How does a binder grip a helical surface where greasy side chains are interleaved with glutamines and charged groups? It has to cover the nonpolar patches without stranding their polar neighbours away from water. That is the problem posed by the UPF0342 protein SAMN02745885_00410 from Carboxydocella.

Target sequence: MVNVYDKAYELARALKASPEFLSYTKIKEKLEKDKETWQRIVDFRQKQLEIQARQLQGQKIEEELSQLQNLFNLLAANRDIAEFFQAEYAFSRLMFDIQKIIGEAVGLDMDWEKQMKTGS

Starting minibinder, 89 residues: SEEEEEAEKRRRLLIFLALFIFRALKLIRRVARRLIEEADDEEAKAIIAAAAMILMRRPMKIFDAIPEAVDEAEEEEEEEEEEERRRRR

Co-folded model of the target and the binder:
């Protein structure tokens, strides 16, 4: 009998050994040692969260999003920060793909349009 | 070159959008989890879960499409650079 939790731990171990995770943690640790630079990234993330919370509340965010994009570009002019953002994207993509694989395998892709066509 | 700078700017824009969308998905999940924990009955919990899934549908489709858009943009820039080099000869 297959133990689902054993497989989940095996997946977690594989994720920690993945190139995406290793690259992400390596550049993150480098940037954390430079507290001024790291604080700029933290401040960027805090501003991003505030904008997204306003969007969930139904507020228009077009001007704030444009300002955030400009700040992202200024930060990414630093080679290490650009590497950090690239590594974060790659790892986030991996996590998204894994969740998609699991969801499709067990039929958790709640597509209401597809269900309405069949009447069930 | 200017073409290389534009390709890098486009790639940077797509990474920004991808990260913004990915964090939006995480925020929706976190808010939904909090509301479900606070809900008084199972019907309210089901309504909150369904609403969260609907809100996540479009951002998830957009995020899934981003790597393809990056690849297509890079291919177009490489083709334009090759044609310009041929004209300069």

However plausible, the structures and binding effects here are computed, not measured. Each candidate makes swaps in the template, the best binder so far. Target residues are marked as such, and all others belong to the binder.

## Candidate 1

Pro67Asn gives a predicted gain. Proline in the binder's second helix rests against target Arg93; asparagine keeps that contact and hydrogen-bonds to target Tyr89. Nearby, Val70 now meets target Tyr89 and Asp71 forms a salt bridge with target Arg93, although Phe63 loses its backbone hydrogen bond to that arginine. Removing proline may also relax the helix. This becomes the template.

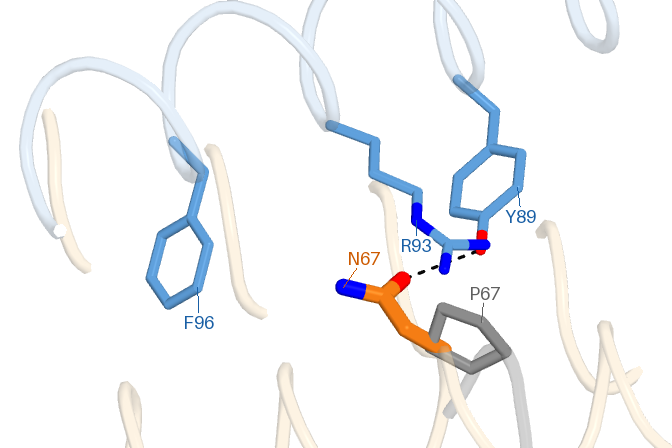
Pro67Asn, with the old side chain gray, the new one orange, and target Tyr89, Arg93 and Phe96 blue. Throughout, dashed lines are the polar contacts of just the one model drawn; some don't hold up in repeat predictions, and the text doesn't count them.

## Candidate 2

Arg11Lys leaves predicted binding essentially unchanged. Both side chains are positive, and from this spot on the first helix both merely graze target Gln86. The template stays.

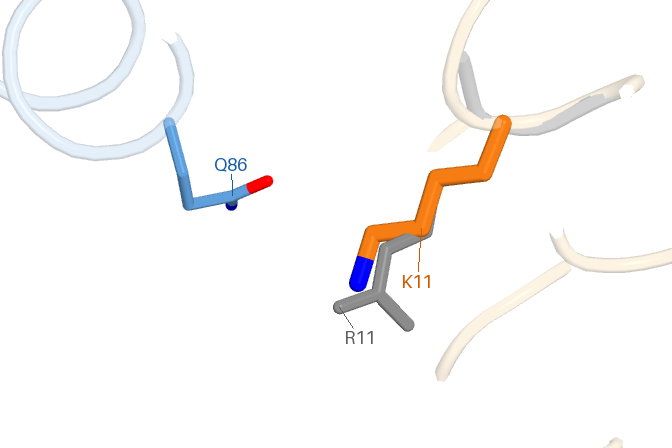
Arg11Lys beside target Gln86.

## Candidate 3

With Leu19Gln/Ala24Gly, the modelled interaction holds steady. Glutamine gives up leucine's packing against target Phe85 and Tyr89 but hydrogen-bonds to target Ser92, which may compensate. Position 24 hardly reaches target Gln52 either way. Neither swap is kept.

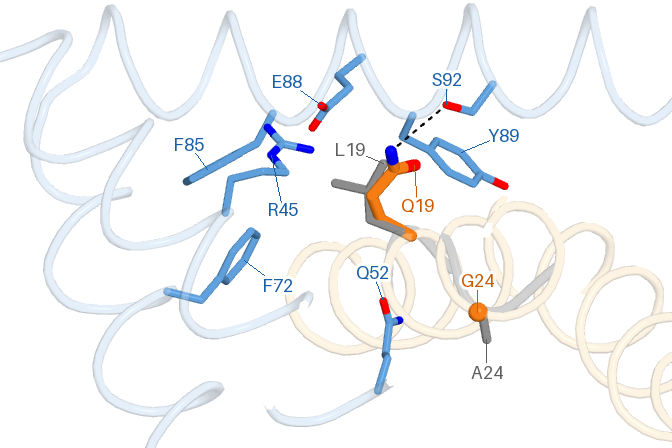
Leu19Gln/Ala24Gly with target Gln52, Phe85, Glu88, Tyr89 and Ser92.

## Candidate 4

Phe20Leu/Ile28Arg/Phe63Leu reduces predicted binding and is set aside. Leu20 lacks phenylalanine's packing against target Ile51, Gln52 and Leu68, while Leu63 keeps target Phe96 but loses target Arg93. Arg28 does settle against target Leu56. Shrinking the aromatic side chains is a likely cause, though no swap is isolated.

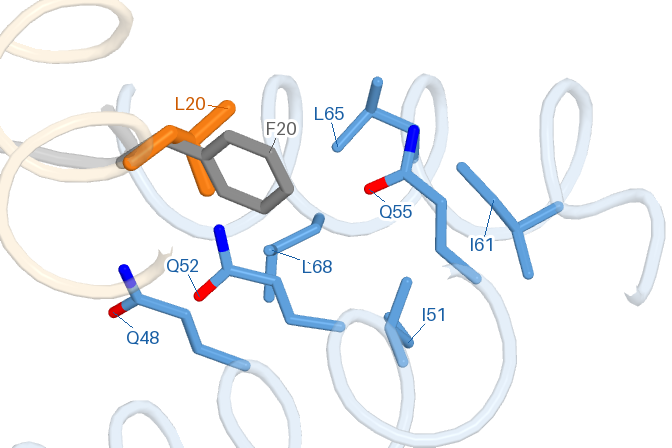
Phe20Leu among target Gln48, Ile51, Gln52, Leu65 and Leu68.

## Candidate 5

Phe16Thr/Asn67Asp brings a large predicted loss, and no reliable bound structure emerges. In the template, which stays, Phe16 nestles among target Phe44, Leu65, Leu68, Gln69 and Phe72. Threonine is probably too small for this mostly greasy patch, and aspartate may disturb the hydrogen bond to target Tyr89.

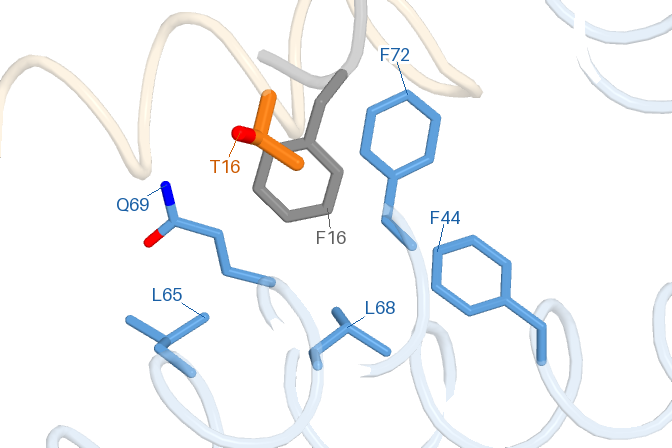
Phe16Thr with target Phe44, Leu65, Leu68, Gln69 and Phe72.

## Candidate 6

The modelled interaction gets much weaker with Phe16Met/Leu27Glu/Arg57Ile. Methionine, though nonpolar, reaches only target Gln69 and Phe72. Glu27 largely abandons leucine's hold on target Leu49, Gln52 and Leu56. Ile57 still lies against target Trp112 but loses arginine's hydrogen bond to the backbone of target Met110. Thinner packing along the first helix plausibly explains the result, and the swaps are dropped.

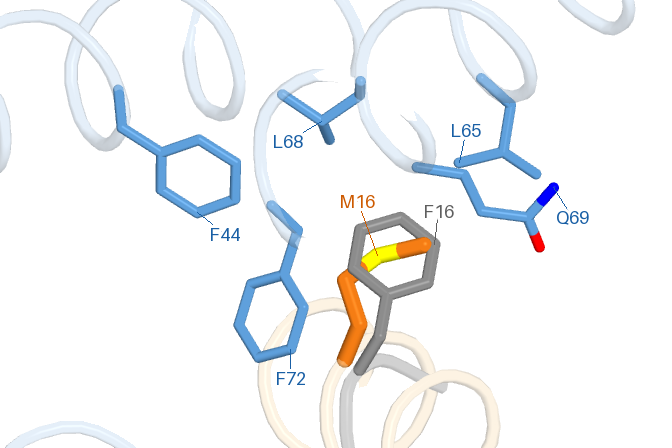
Phe16Met with target Phe44, Leu65, Leu68, Gln69 and Phe72.

## Candidate 7

Arg23His/Leu27Ala makes little predicted difference and is not adopted. Arg23 forms a salt bridge with target Glu88 but sits near the like charge of target Arg45. Histidine hydrogen-bonds to both, perhaps a fair exchange. Ala27 sheds most of leucine's packing, so that packing is either dispensable or compensated here.

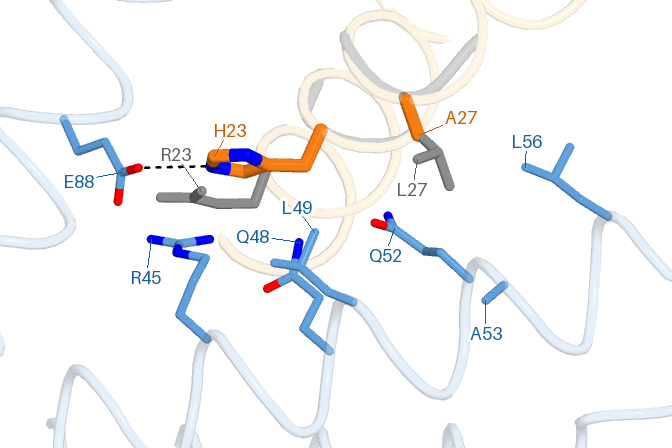
Arg23His/Leu27Ala with target Arg45, Leu49, Leu56 and Glu88.

## Candidate 8

Ile15Tyr/Leu19Phe/Arg23Pro is predicted to destabilize the complex severely, leaving the binder's placement uncertain. Ile15 and Leu19 fit against target Phe85 and Tyr89 in the template, where bulkier rings may not find room. Proline, lacking a backbone NH, could also distort the first helix. The template stands.

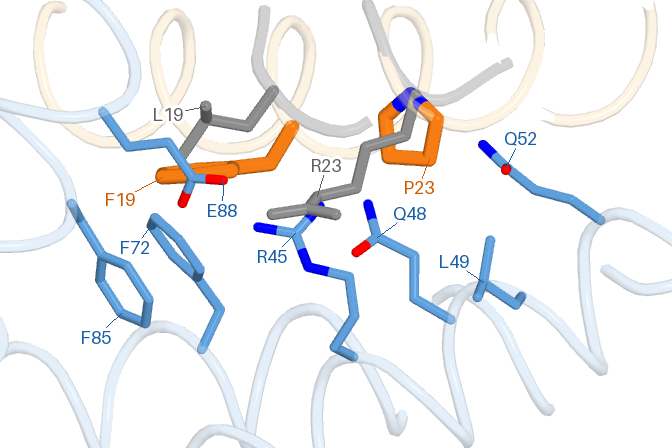
Leu19Phe/Arg23Pro with target Arg45, Gln48, Phe85 and Glu88.

## Candidate 9

For Arg57Leu/Met60Phe/Phe63His, predicted binding is sharply reduced, with no dependable arrangement to inspect. In the template, Met60 and Phe63 cover target Phe96, while Arg57 engages target Met110 and Trp112. Reshaping so much of the second helix's face probably spoils its fit. None of this is carried forward.

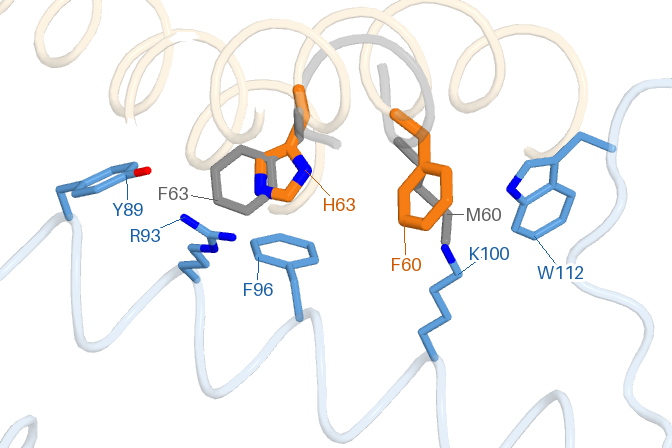
Met60Phe/Phe63His with target Arg93, Phe96 and Trp112.

## Candidate 10

Arg11Gln/Arg23Asn/Val31Thr is about neutral in the prediction, so the template remains. Asn23 lies against target Gln48, losing both the attraction to target Glu88 and the repulsion from target Arg45, which may cancel. Positions 11 and 31 have only glancing contacts to lose.

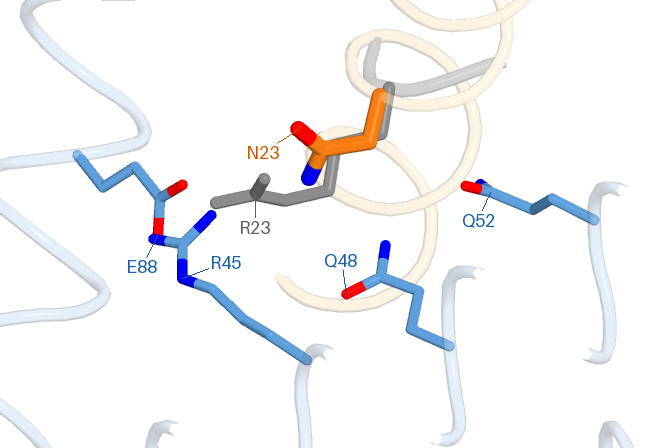
Arg23Asn with target Arg45, Gln48, Gln52 and Glu88.

## Candidate 11

Arg11Lys/Ala18Asp causes a large predicted loss, yields no trustworthy complex and is discarded. Since Arg11Lys alone is neutral, the evidence points to Ala18Asp. Alanine's methyl group sits against target Tyr89, and pressing a carboxylate onto that ring probably strips away its water with little in return.

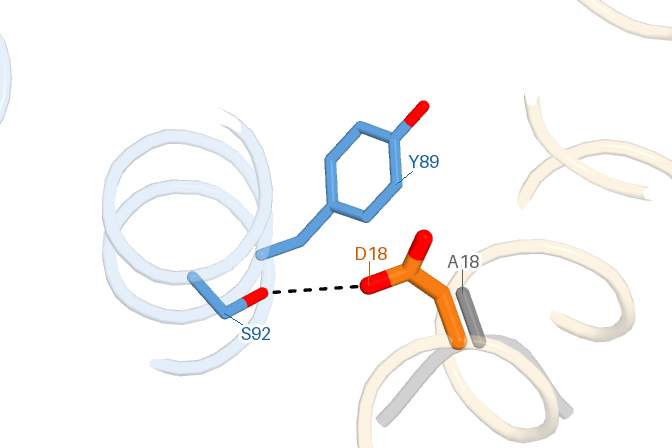
Ala18Asp beside target Tyr89 and Ser92.

## Candidate 12

Phe16Lys/Arg57His/Lys61Asp makes the modelled interaction far weaker, and the binder finds no convincing placement. Putting lysine's charge into Phe16's nonpolar site is the leading suspect. The other swaps may contribute by altering contact with target Trp112 and bringing an acid near target Asp111 and Glu113. The template is retained.

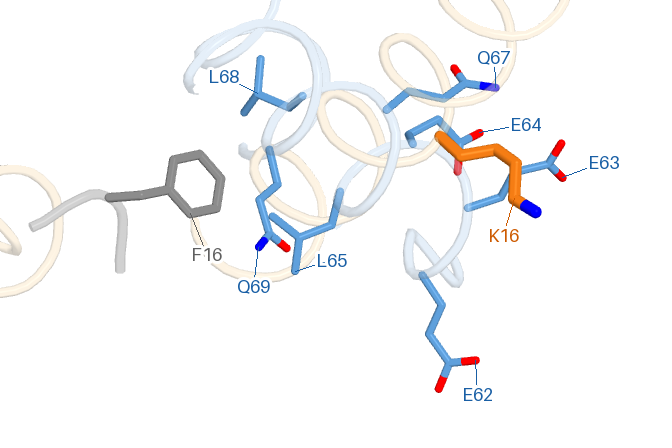
Phe16Lys, laid onto the earlier design's pose, with target Leu65, Leu68 and Gln69.

## Candidate 13

Phe20Tyr/Ala24Tyr improves predicted binding. Tyr20 preserves most of phenylalanine's packing and adds a hydrogen bond to target Gln55. Where alanine scarcely meets the surface, Tyr24 spreads over target Gln52, Gln55 and Leu56. Rings with polar tips seem to suit this mixture of amides and leucines, though the credit cannot be divided. This is the new template.

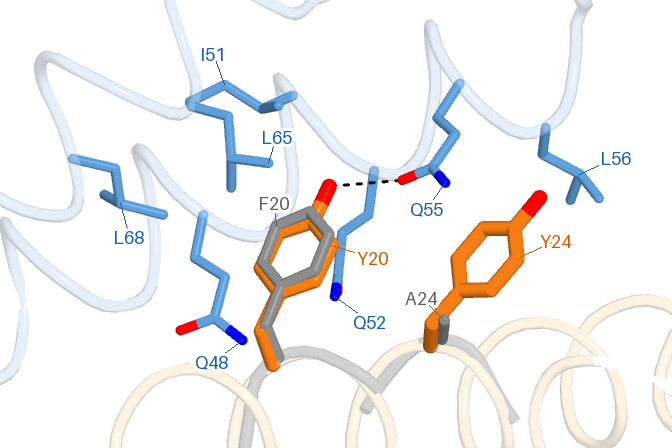
Phe20Tyr/Ala24Tyr with target Gln52, Gln55, Leu56, Leu65 and Leu68.

## Candidate 14

After Phe22Asp/Lys61Gln, predicted binding is much the same. Asp22 loses the ring's contact with target Phe96 but hydrogen-bonds to target Ser92, possibly offsetting the cost. Position 61 is peripheral before and after. The swaps are not kept.

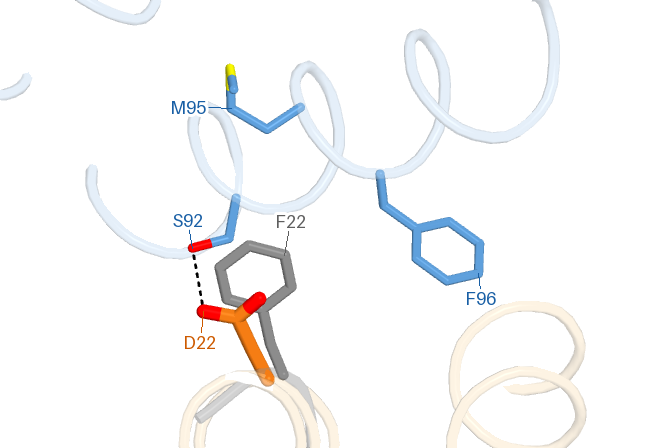
Phe22Asp with target Ser92, Met95 and Phe96.

## Candidate 15

Met60Glu/Asn67Pro produces a large predicted loss, leaving the template in place. Glutamate fails to maintain methionine's contact with target Phe96, and restoring proline removes the hydrogen bond to target Tyr89. Candidate 1 suggests that proline accounts for some of the loss; a charge beside the aromatic ring may add to it.

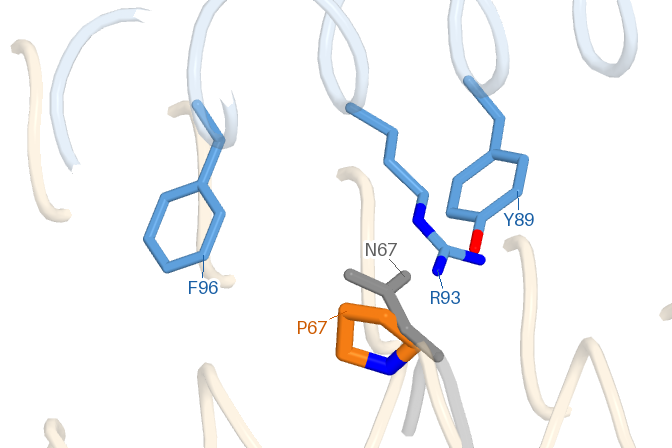
Asn67Pro with target Tyr89, Arg93 and Phe96.

## Candidate 16

Arg23Asp/Arg30Phe/Asp64Glu is predicted to stabilize the complex. Asp23 forms a salt bridge with target Arg45 and a hydrogen bond to target Gln48, although target Glu88 is now a like-charged neighbour. Glu64 keeps the salt bridge to target Lys100 and also lies along that side chain. Position 30 makes no lasting target contact in either form, so contacts cannot explain any contribution from it. The swaps are kept together, their separate effects unknown.

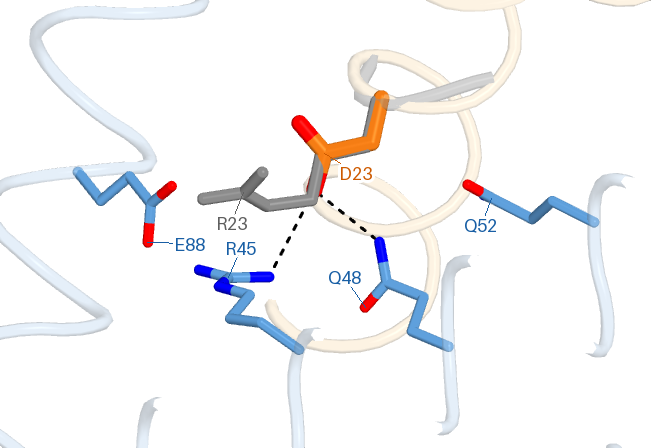
Arg23Asp with target Arg45, Gln48, Gln52 and Glu88.

## What this target wants

Candidate 16 is the best design overall. It carries Phe20Tyr/Arg23Asp/Ala24Tyr/Arg30Phe/Asp64Glu/Pro67Asn, a large predicted gain over the start.

Final sequence: SEEEEEAEKRRRLLIFLALYIFDYLKLIRFVARRLIEEADDEEAKAIIAAAAMILMRRPMKIFEAINEAVDEAEEEEEEEEEEERRRRR

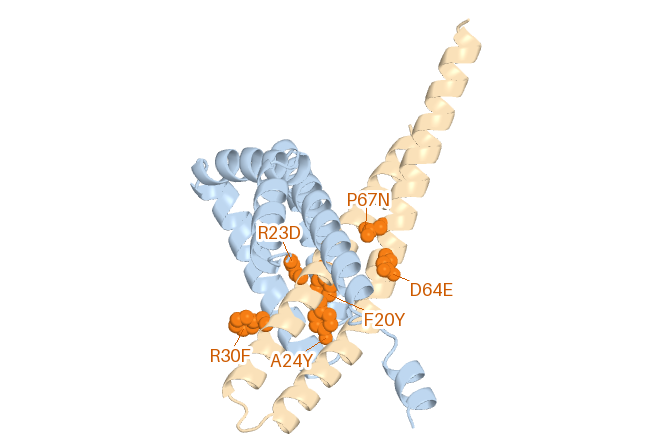
The final complex, with the target pale blue, the binder pale orange and side chains that differ from the start as orange spheres.

On the first helix, the predictions favor phenylalanine at 16 for the patch around target Phe44 and Phe72, small nonpolar alanine at 18 against target Tyr89, and tyrosines at 20 and 24 near target Gln55. Position 23 accepts several polar side chains, with aspartate in the best combination.

On the second helix, they favor Met60 and Phe63 over target Phe96, an acid at 64 facing target Lys100, and asparagine at 67 to hydrogen-bond with target Tyr89. The evidence is clearest at 18 and 67, while the other preferences rest on grouped swaps.

The predictions argue against proline at 23 or 67, smaller replacements for the rings at 16, 20 and 63, extra bulk at 15 and 19, and charge at 16, 18 or 60. Polar replacements for nonpolar contacts appear tolerable where they find a partner, as those at 19 and 22 do in target Ser92.